# Nanobody variants against an Acinetobacter RelE/ParE family toxin

The target was a type II toxin-antitoxin system RelE/ParE family toxin from an unclassified Acinetobacter.

Target sequence: MNDTYQVVYSIEAEQDLVEILVYGIQTWGEVQAESFYLDMQSKIETLKTQPHRVCEKQLSNGRKVRDFMLLDTPYRAPFIIDQKKQQVIILRILRTERIFKD

Starting nanobody, numbered sequentially along the chain: QVQLVESGGGLVQAGGSLRLSCAASGFTDGNDVVWWYRQAPGKEREWVAAIENVEGETWYADSVKGRFTISRDNAKNTVYLQMNSLKPEDTAVYYCNVYEISRTGPLENYWGQGTQVTVSA

Predicted structure:
């Protein structure tokens, strides 16, 4: 059975998205920034199906998250699954070298 | 669906001040970034300042830092650009632009019609 999940963003992930868009506009201009933003959003939205395909990792504080690498971008999106609500909760959107703490 | 109307432009002497307003209608409950851009005759449009509605963070182009201040009044759905210490090189049509950030679907981008600012020497 192919369940569909709602992809939702934490407040922190929403701010991460805004900052990424602003940085792109300042650095590359509107056209390239919009294209990059839409590509990244599209990749995150694939988590609406089969999000368990991304294995759990243990954080330094002992919590477990699923660390979704946004292929062909310098970003990753740690997330968790709320199975009761059928939600994928995006916790942050971070550059791949940045360490996620909580 | 978002409609933007700029106002507050005009003729001012160098060293003077103006406050531009960008009144918006049709905002959703989602996140947005409001930009001020300007375009002088014969030049490409350039960003000037930005403000976002998540935490109220602001950004400024180097050419206007310390002289311009962007702010937002959510009760009036209005973003302001306070322009102080104006110079003739600030002469341009000023546009407000809104990126409406959707968690699903395309990024929505809306422009106003522009307001003229003319700074005389």
């Amino acid at each position: 059975m192919n369940d569909t999940y709602q992809v939702v963003y934490s407040i922190e992930a929403e701010q991460d998205l805004v900052e990424i868009l602003v940085y792109g506009i300042q650095t590359w201009g509107e056209v390239q920034a919009e294209s990059f933003y839409l590509d990244m959003q599209s990749k995150i939205e694939t988590l609406k199906t089969q999000p368990h395909r991304v294995c759990e990792k243990q954080l330094s504080n002992g919590r477990k998250v699923r660390d979704f690498m946004l292929l062909d971008t310098p970003y990753r999106a740690p997330f968790i699954i709320d199975q009761k609500k059928q939600q994928v909760i995006i916790l942050r959107i971070l550059r791949t070298e940045r360490i996620f703490k909580d | 669906q978002v409609q933007l109307v700029e106002s507050g432009g005009g003729l001012v002497q160098a060293g003077g001040s103006l406050r531009l307003s960008c009144a918006a209608s049709g905002f959703t409950d989602g996140n947005d970034v409001v930009w001020w851009y300007r375009q002088a005759p014969g030049k490409e449009r350039e960003w000037v300042a930005a403000i976002e509605n998540v935490e109220g963070e602001t950004w400024y182009a180097d050419s206007v830092k310390g002289r311009f201040t962007i702010s937002r009044d959510n009760a009036k759905n209005t973003v302001y650009l306070q322009m102080n210490s104006l110079k003739p090189e600030d002469t341009a049509v000023y546009y407000c632009n809104v990126y409406e950030i959707s968690r699903t679907g395309p990024l929505e981008n809306y422009w106003g019609q522009g307001t003229q600012v003319t700074v005389s020497a």

No binder here was made or tested; all structures and binding outcomes are computed predictions.

## 1. Positions 33, 57 and 103

The binder's Val33 was mutated to Ala, Glu57 to Asp and Arg103 to Ile. Val33 had packed on target Val22, and Glu57 had hydrogen-bonded to target Gln15. Arg103 had contacted target Tyr9 and Gln41 and formed a salt bridge with Glu14.

Predicted binding fell far below the starting design, with no reliable pose. Lost packing and a lost charge pair may both have contributed.

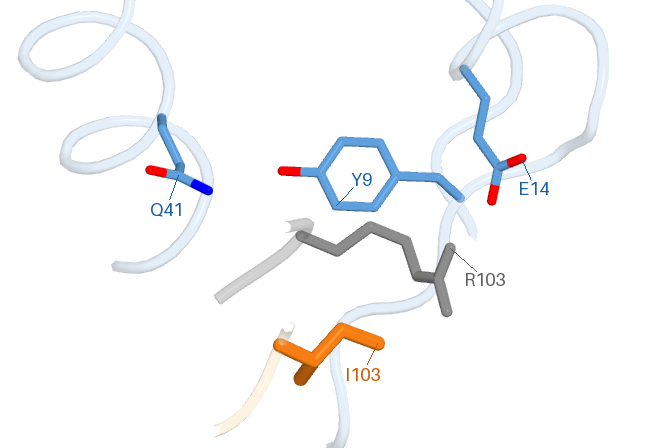
Arg103 to Ile, overlaid on the earlier pose near target Tyr9, Glu14 and Gln41, with the old side chain gray, the new one orange and the target blue. Throughout, dashed lines are the polar contacts of just the one model drawn; only those that persist from model to model count as bonds in the text.

## 2. Positions 55 and 104

Glu55 was mutated to Thr and Thr104 to Asn. The first had grazed target Gln15, the second target Gln41 and Glu45.

The pair had essentially no predicted effect and was not kept. Thr55 packed on Gln15, while Asn104 only brushed target Gln6 and Val7. Both positions seemed peripheral.

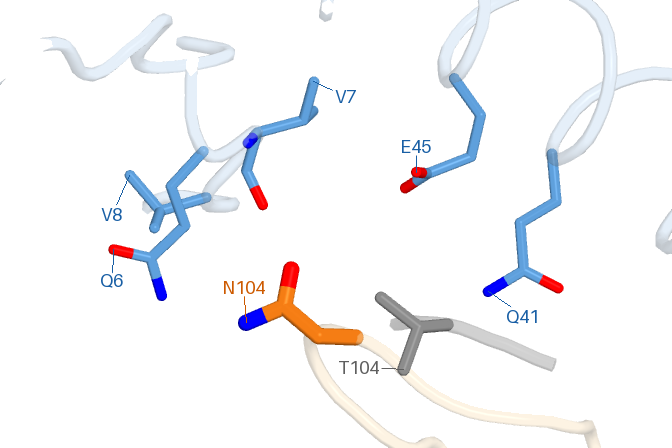
Thr104 to Asn, with target Gln6, Val7, Gln41 and Glu45.

## 3. Positions 99 and 101

In CDR3, Tyr99 was mutated to Asp and Ile101 to Val. Both had packed on target Leu21, and Tyr99 had also touched Ile25 and hydrogen-bonded to Glu34.

Applied to the current lead, these mutations disfavored binding in the model, and no dependable pose emerged. Asp99 would put a negative charge near Glu34, and both smaller side chains probably covered Leu21 less well.

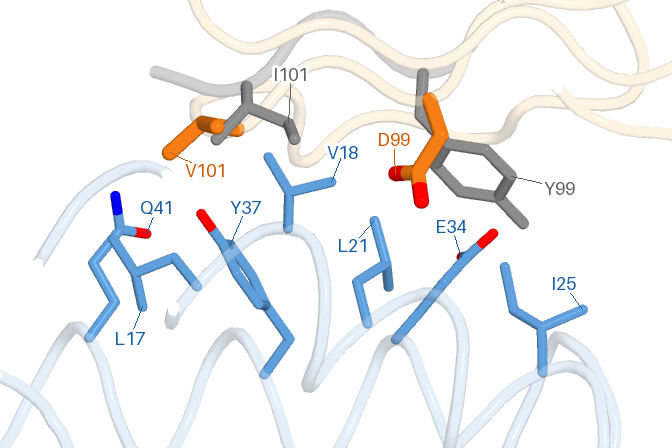
Tyr99 to Asp and Ile101 to Val, overlaid on the earlier pose near target Leu21, Ile25 and Glu34.

## 4. Positions 99 and 101

Tyr99 was mutated to Val and Ile101 to Pro, again replacing the contacts with target Leu21, Ile25 and Glu34.

This variant was expected to bind far worse and could not be placed confidently. Valine cannot supply the side-chain hydrogen bond to Glu34, and proline may have distorted the loop.

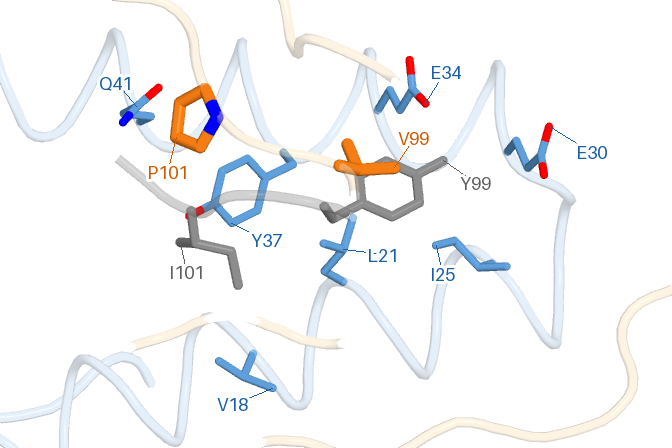
Tyr99 to Val and Ile101 to Pro, overlaid on the earlier pose near target Leu21, Glu34 and Tyr37.

## 5. Positions 105 and 107

Gly105 was mutated to Pro and Leu107 to Tyr. Gly105 had lain lightly against target Leu38 and Gln41, and Leu107 had packed on target Leu21, Glu34 and Tyr37.

The prediction was a regression from the current lead, without a trustworthy pose. Proline may have constrained CDR3 badly, or the rigid tyrosine ring may not have fitted the leucine's site.

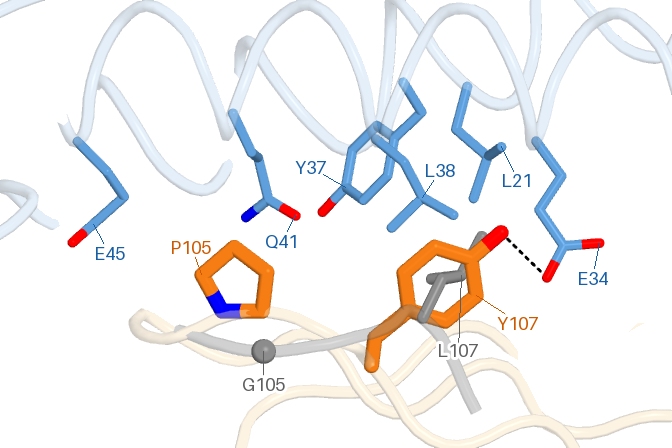
Leu107 to Tyr and Gly105 to Pro, with target Leu21, Glu34, Tyr37 and Gln41.

## 6. Position 99

Tyr99 alone was mutated to His. It had packed on target Leu21, Ile25 and Glu34 and hydrogen-bonded to the last.

The modelled effect was negligible, and the lead stood. His99 lost Ile25 but kept the other contacts, suggesting that a smaller ring able to donate a hydrogen bond was enough.

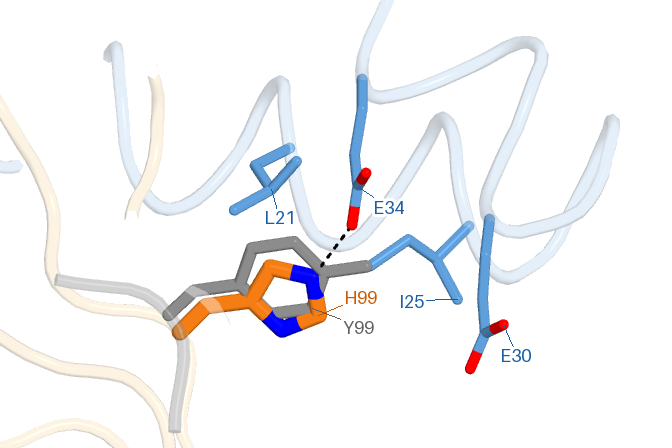
Tyr99 to His, with target Leu21, Ile25 and Glu34.

## 7. Positions 99 and 109

Tyr99 to His was combined with Asn109 to Lys. Both old residues had hydrogen-bonded to target Glu34.

Together, the mutations favored predicted binding, and the variant became the current lead. His99 kept its hydrogen bond, Lys109 formed salt bridges with target Glu30 and Glu34, and binder Ile101 gained packing on target Leu17. Since His99 alone had been neutral, the gain pointed to Lys109, alone or with His99. Its charge plausibly suited the acidic patch, at least in this background.

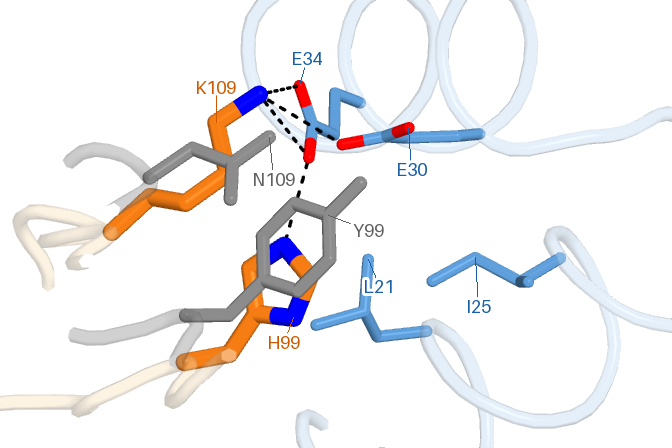
Tyr99 to His and Asn109 to Lys, with target Leu21, Glu30 and Glu34.

## 8. Position 33

Val33 in CDR1 was mutated to Ala. In the current lead it packed on target Val18.

With Ala33 in place, the binder was expected to bind far worse, and its pose became uncertain. Removing two methyl groups probably left a gap against the target's hydrophobic helix face. This mutation might also account for much of the loss in variant 1.

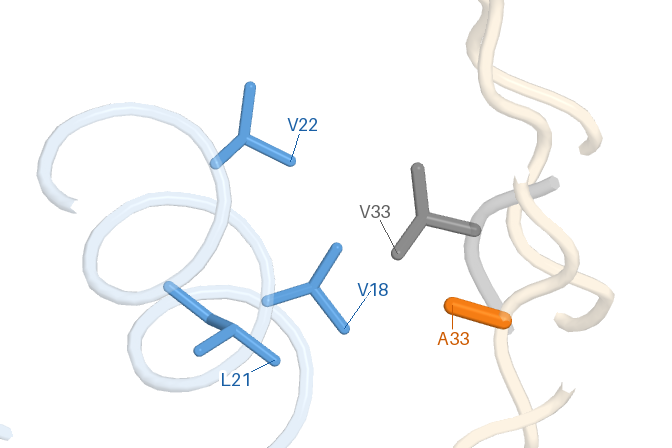
Val33 to Ala, with target Val18, Leu21 and Val22.

## 9. Position 31

Asn31 in CDR1 was mutated to Arg. It had packed on target Glu14.

The computed result was an improvement, making this the current lead. Arg31 formed a salt bridge with target Glu14, hydrogen-bonded to Gln15, and packed on both and on Val18. Binder Trp59 also gained packing on Val18. A long, positive side chain apparently suited this spot by reaching both acidic and hydrophobic surface.

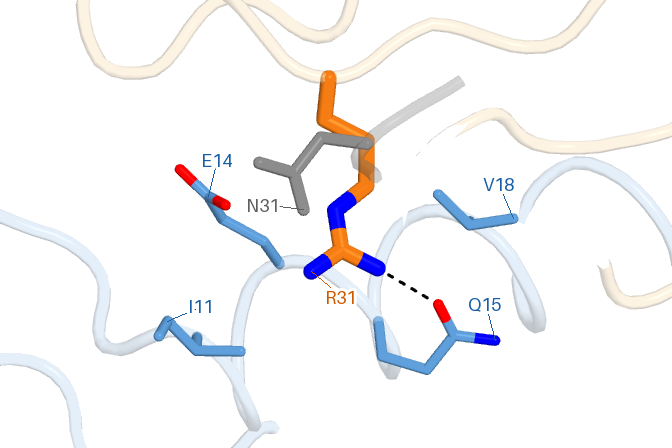
Asn31 to Arg, with target Ile11, Glu14, Gln15 and Val18.

## 10. Position 34

The binder's Val34, which had no stable target contact, was mutated to Thr.

No appreciable effect was predicted, and the mutation was not kept. Thr34 likewise made no lasting contact, so a swap of similar shape probably left the interface alone.

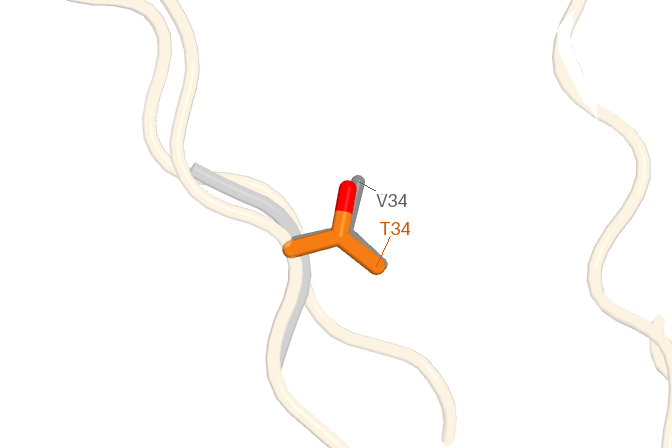
Val34 to Thr, with no target residue close enough to draw.

## 11. Position 56

Gly56 in CDR2 was mutated to Leu. It had not consistently touched the target.

The mutation was binding-neutral in the model, leaving the lead unchanged. Leu56 found nothing on the target to pack against, and binder Trp59 lost its contact with target Val18 at no evident cost.

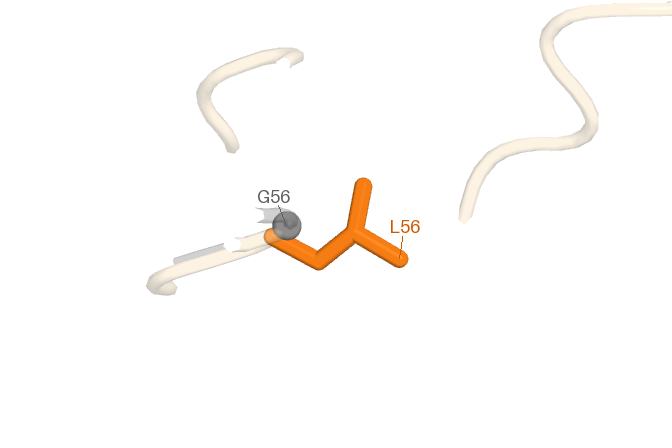
Gly56 to Leu, with no target residue close enough to draw.

## 12. Positions 59, 102 and 103

Trp59 was mutated to Val, Ser102 to Tyr and Arg103 to Trp. Trp59 had packed on target Val18 and Val22, Ser102 had skimmed target Tyr37 and Gln41, and Arg103 had formed a salt bridge with target Glu14.

This binder was expected to bind worse than the current lead. Trp103 packed on target Tyr9, Glu14 and Leu17 and hydrogen-bonded to Glu14, and both new aromatics bonded to Gln41 through their backbones. Val59 touched target Val22 and Gln26 but not Val18. Losing the large ring at 59, the salt bridge or binder Glu57's bond to target Gln15 may have outweighed the new contacts.

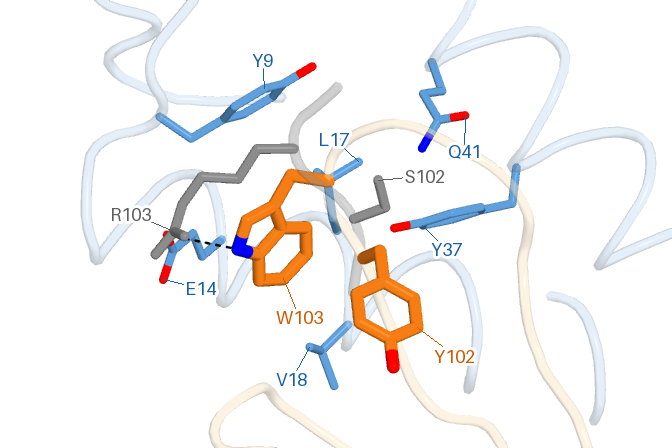
Arg103 to Trp and Ser102 to Tyr, with target Tyr9, Glu14, Leu17 and Gln41.

## 13. Positions 101 and 109

Ile101 was mutated to Leu and Lys109 to Ala. Ile101 had packed on target Leu17, Val18 and Tyr37, and Lys109 had paired with target Glu30 and Glu34.

Predicted binding was about unchanged, so the lead kept Ile101 and Lys109. Leu101 made the same contacts, while Ala109 made no steady ones. The contacts did not explain why losing the salt bridges cost so little; they may have been dispensable by this stage.

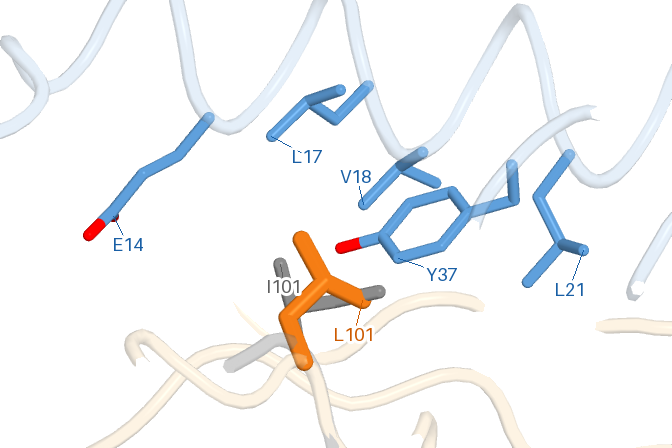
Ile101 to Leu, with target Leu17, Val18 and Tyr37.

## 14. Positions 32, 105 and 107

Asp32 was mutated to Arg, Gly105 to Tyr and Leu107 to Met. Asp32 had no stable target contact, Gly105 had grazed target Gln41, and Leu107 had packed on target Leu21, Glu34 and Tyr37.

The combination was predicted to be favorable and became the current lead. Tyr105 packed on target Gln41, Ser42 and Glu45. Met107 kept the leucine's packing, and its backbone and that of binder Thr104 hydrogen-bonded to Gln41. Arg32 made no steady contact. Broader coverage of this helix was a likely reason, though no mutation was isolated.

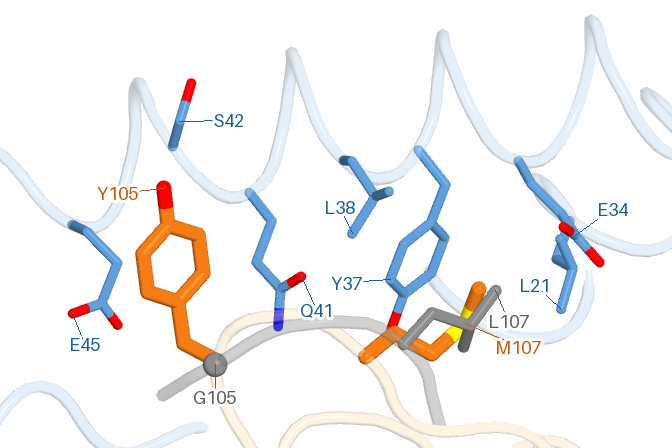
Leu107 to Met and Gly105 to Tyr, with target Leu21, Tyr37, Gln41, Ser42 and Glu45.

## 15. Positions 53, 57 and 107

Asn53 was mutated to Asp, Glu57 to Gln and Met107 to Leu. Asn53 had no lasting target contact, and Glu57 had hydrogen-bonded to target Gln15 while lying near the like-charged Glu19. Met107 had contacted target Leu21, Glu34, Tyr37 and Gln41.

Applied to the current lead, the set disfavored predicted binding. Asp53 stayed clear of the target, Gln57 only brushed Gln15 and Glu19, and Leu107 lost Glu34 and Gln41. Any relief of repulsion was apparently outweighed, perhaps by the lost hydrogen bonds.

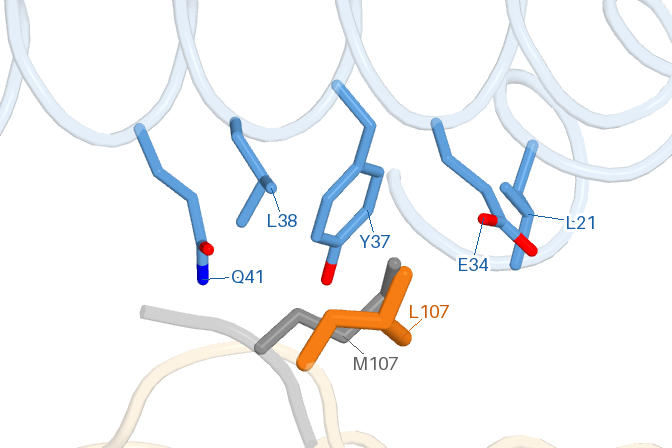
Met107 to Leu, with target Leu21, Glu34, Tyr37 and Gln41.

## 16. Positions 105 and 107

Tyr105 was mutated to Gly and Met107 to Leu. Tyr105 had covered target Gln41, Ser42 and Glu45, and Met107 had packed nearby and bonded to Gln41.

With both in place, the binder was expected to bind worse. Gly105 hardly reached Gln41, and although Leu107 kept its packing, the backbone bonds from positions 104 and 107 to Gln41 disappeared. Arg32 was still present, so Tyr105, Met107 or both probably contributed to the gain in variant 14.

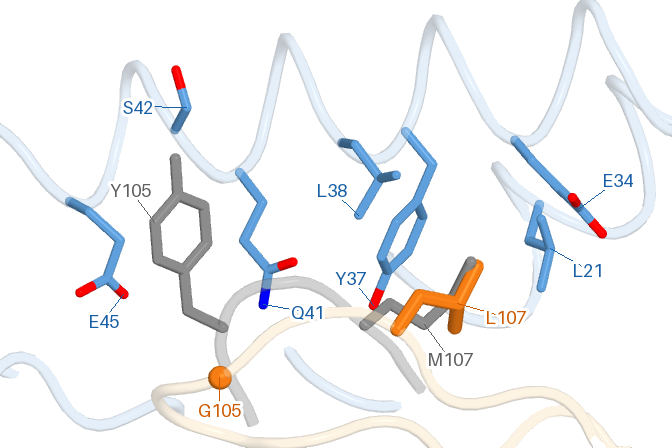
Met107 to Leu and Tyr105 to Gly, with target Leu21, Tyr37, Gln41, Ser42 and Glu45.

## What the predictions favored

Variant 14 was the best overall, carrying Arg31, Arg32, His99, Tyr105, Met107 and Lys109. It was predicted to bind far better than the starting design, with moderate confidence in the interface.

Final sequence: QVQLVESGGGLVQAGGSLRLSCAASGFTDGRRVVWWYRQAPGKEREWVAAIENVEGETWYADSVKGRFTISRDNAKNTVYLQMNSLKPEDTAVYYCNVHEISRTYPMEKYWGQGTQVTVSA

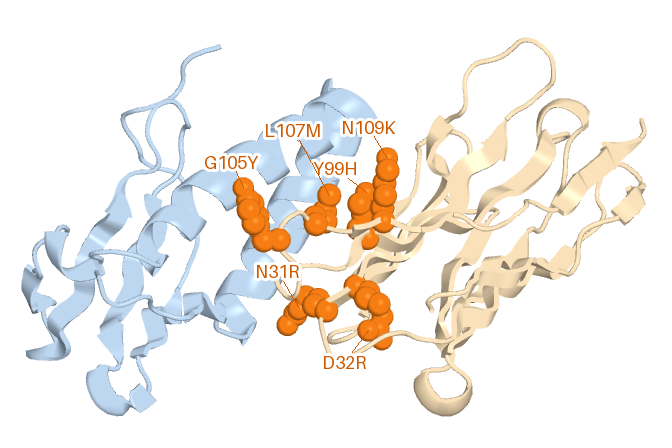
The final complex, with the target pale blue, the binder pale orange and the mutated side chains as orange spheres.

The predictions favored hydrophobic cover for target Leu17, Val18, Leu21, Val22, Ile25 and Tyr37. This came from binder Val33, Trp35, Trp47, Trp59, Ile or Leu at 101, and Met107. Position 99 accepted Tyr or His, rings that could touch target Leu21 and hydrogen-bond to Glu34.

Around that core, the predictions favored positive charge facing acidic residues, most clearly binder Arg31 at target Glu14. Binder Arg45 and Lys109 met target Glu30, and Lys109 also met Glu34, though it appeared replaceable. Binder Tyr105 with Met107 extended the interface over target Gln41, Ser42 and Glu45.

The clearest change to avoid was shrinking Val33. Combinations that put Asp or Val at 99, introduced proline into CDR3, or replaced Glu57, Trp59 or Arg103 also lowered predicted binding, although individual blame remained unresolved.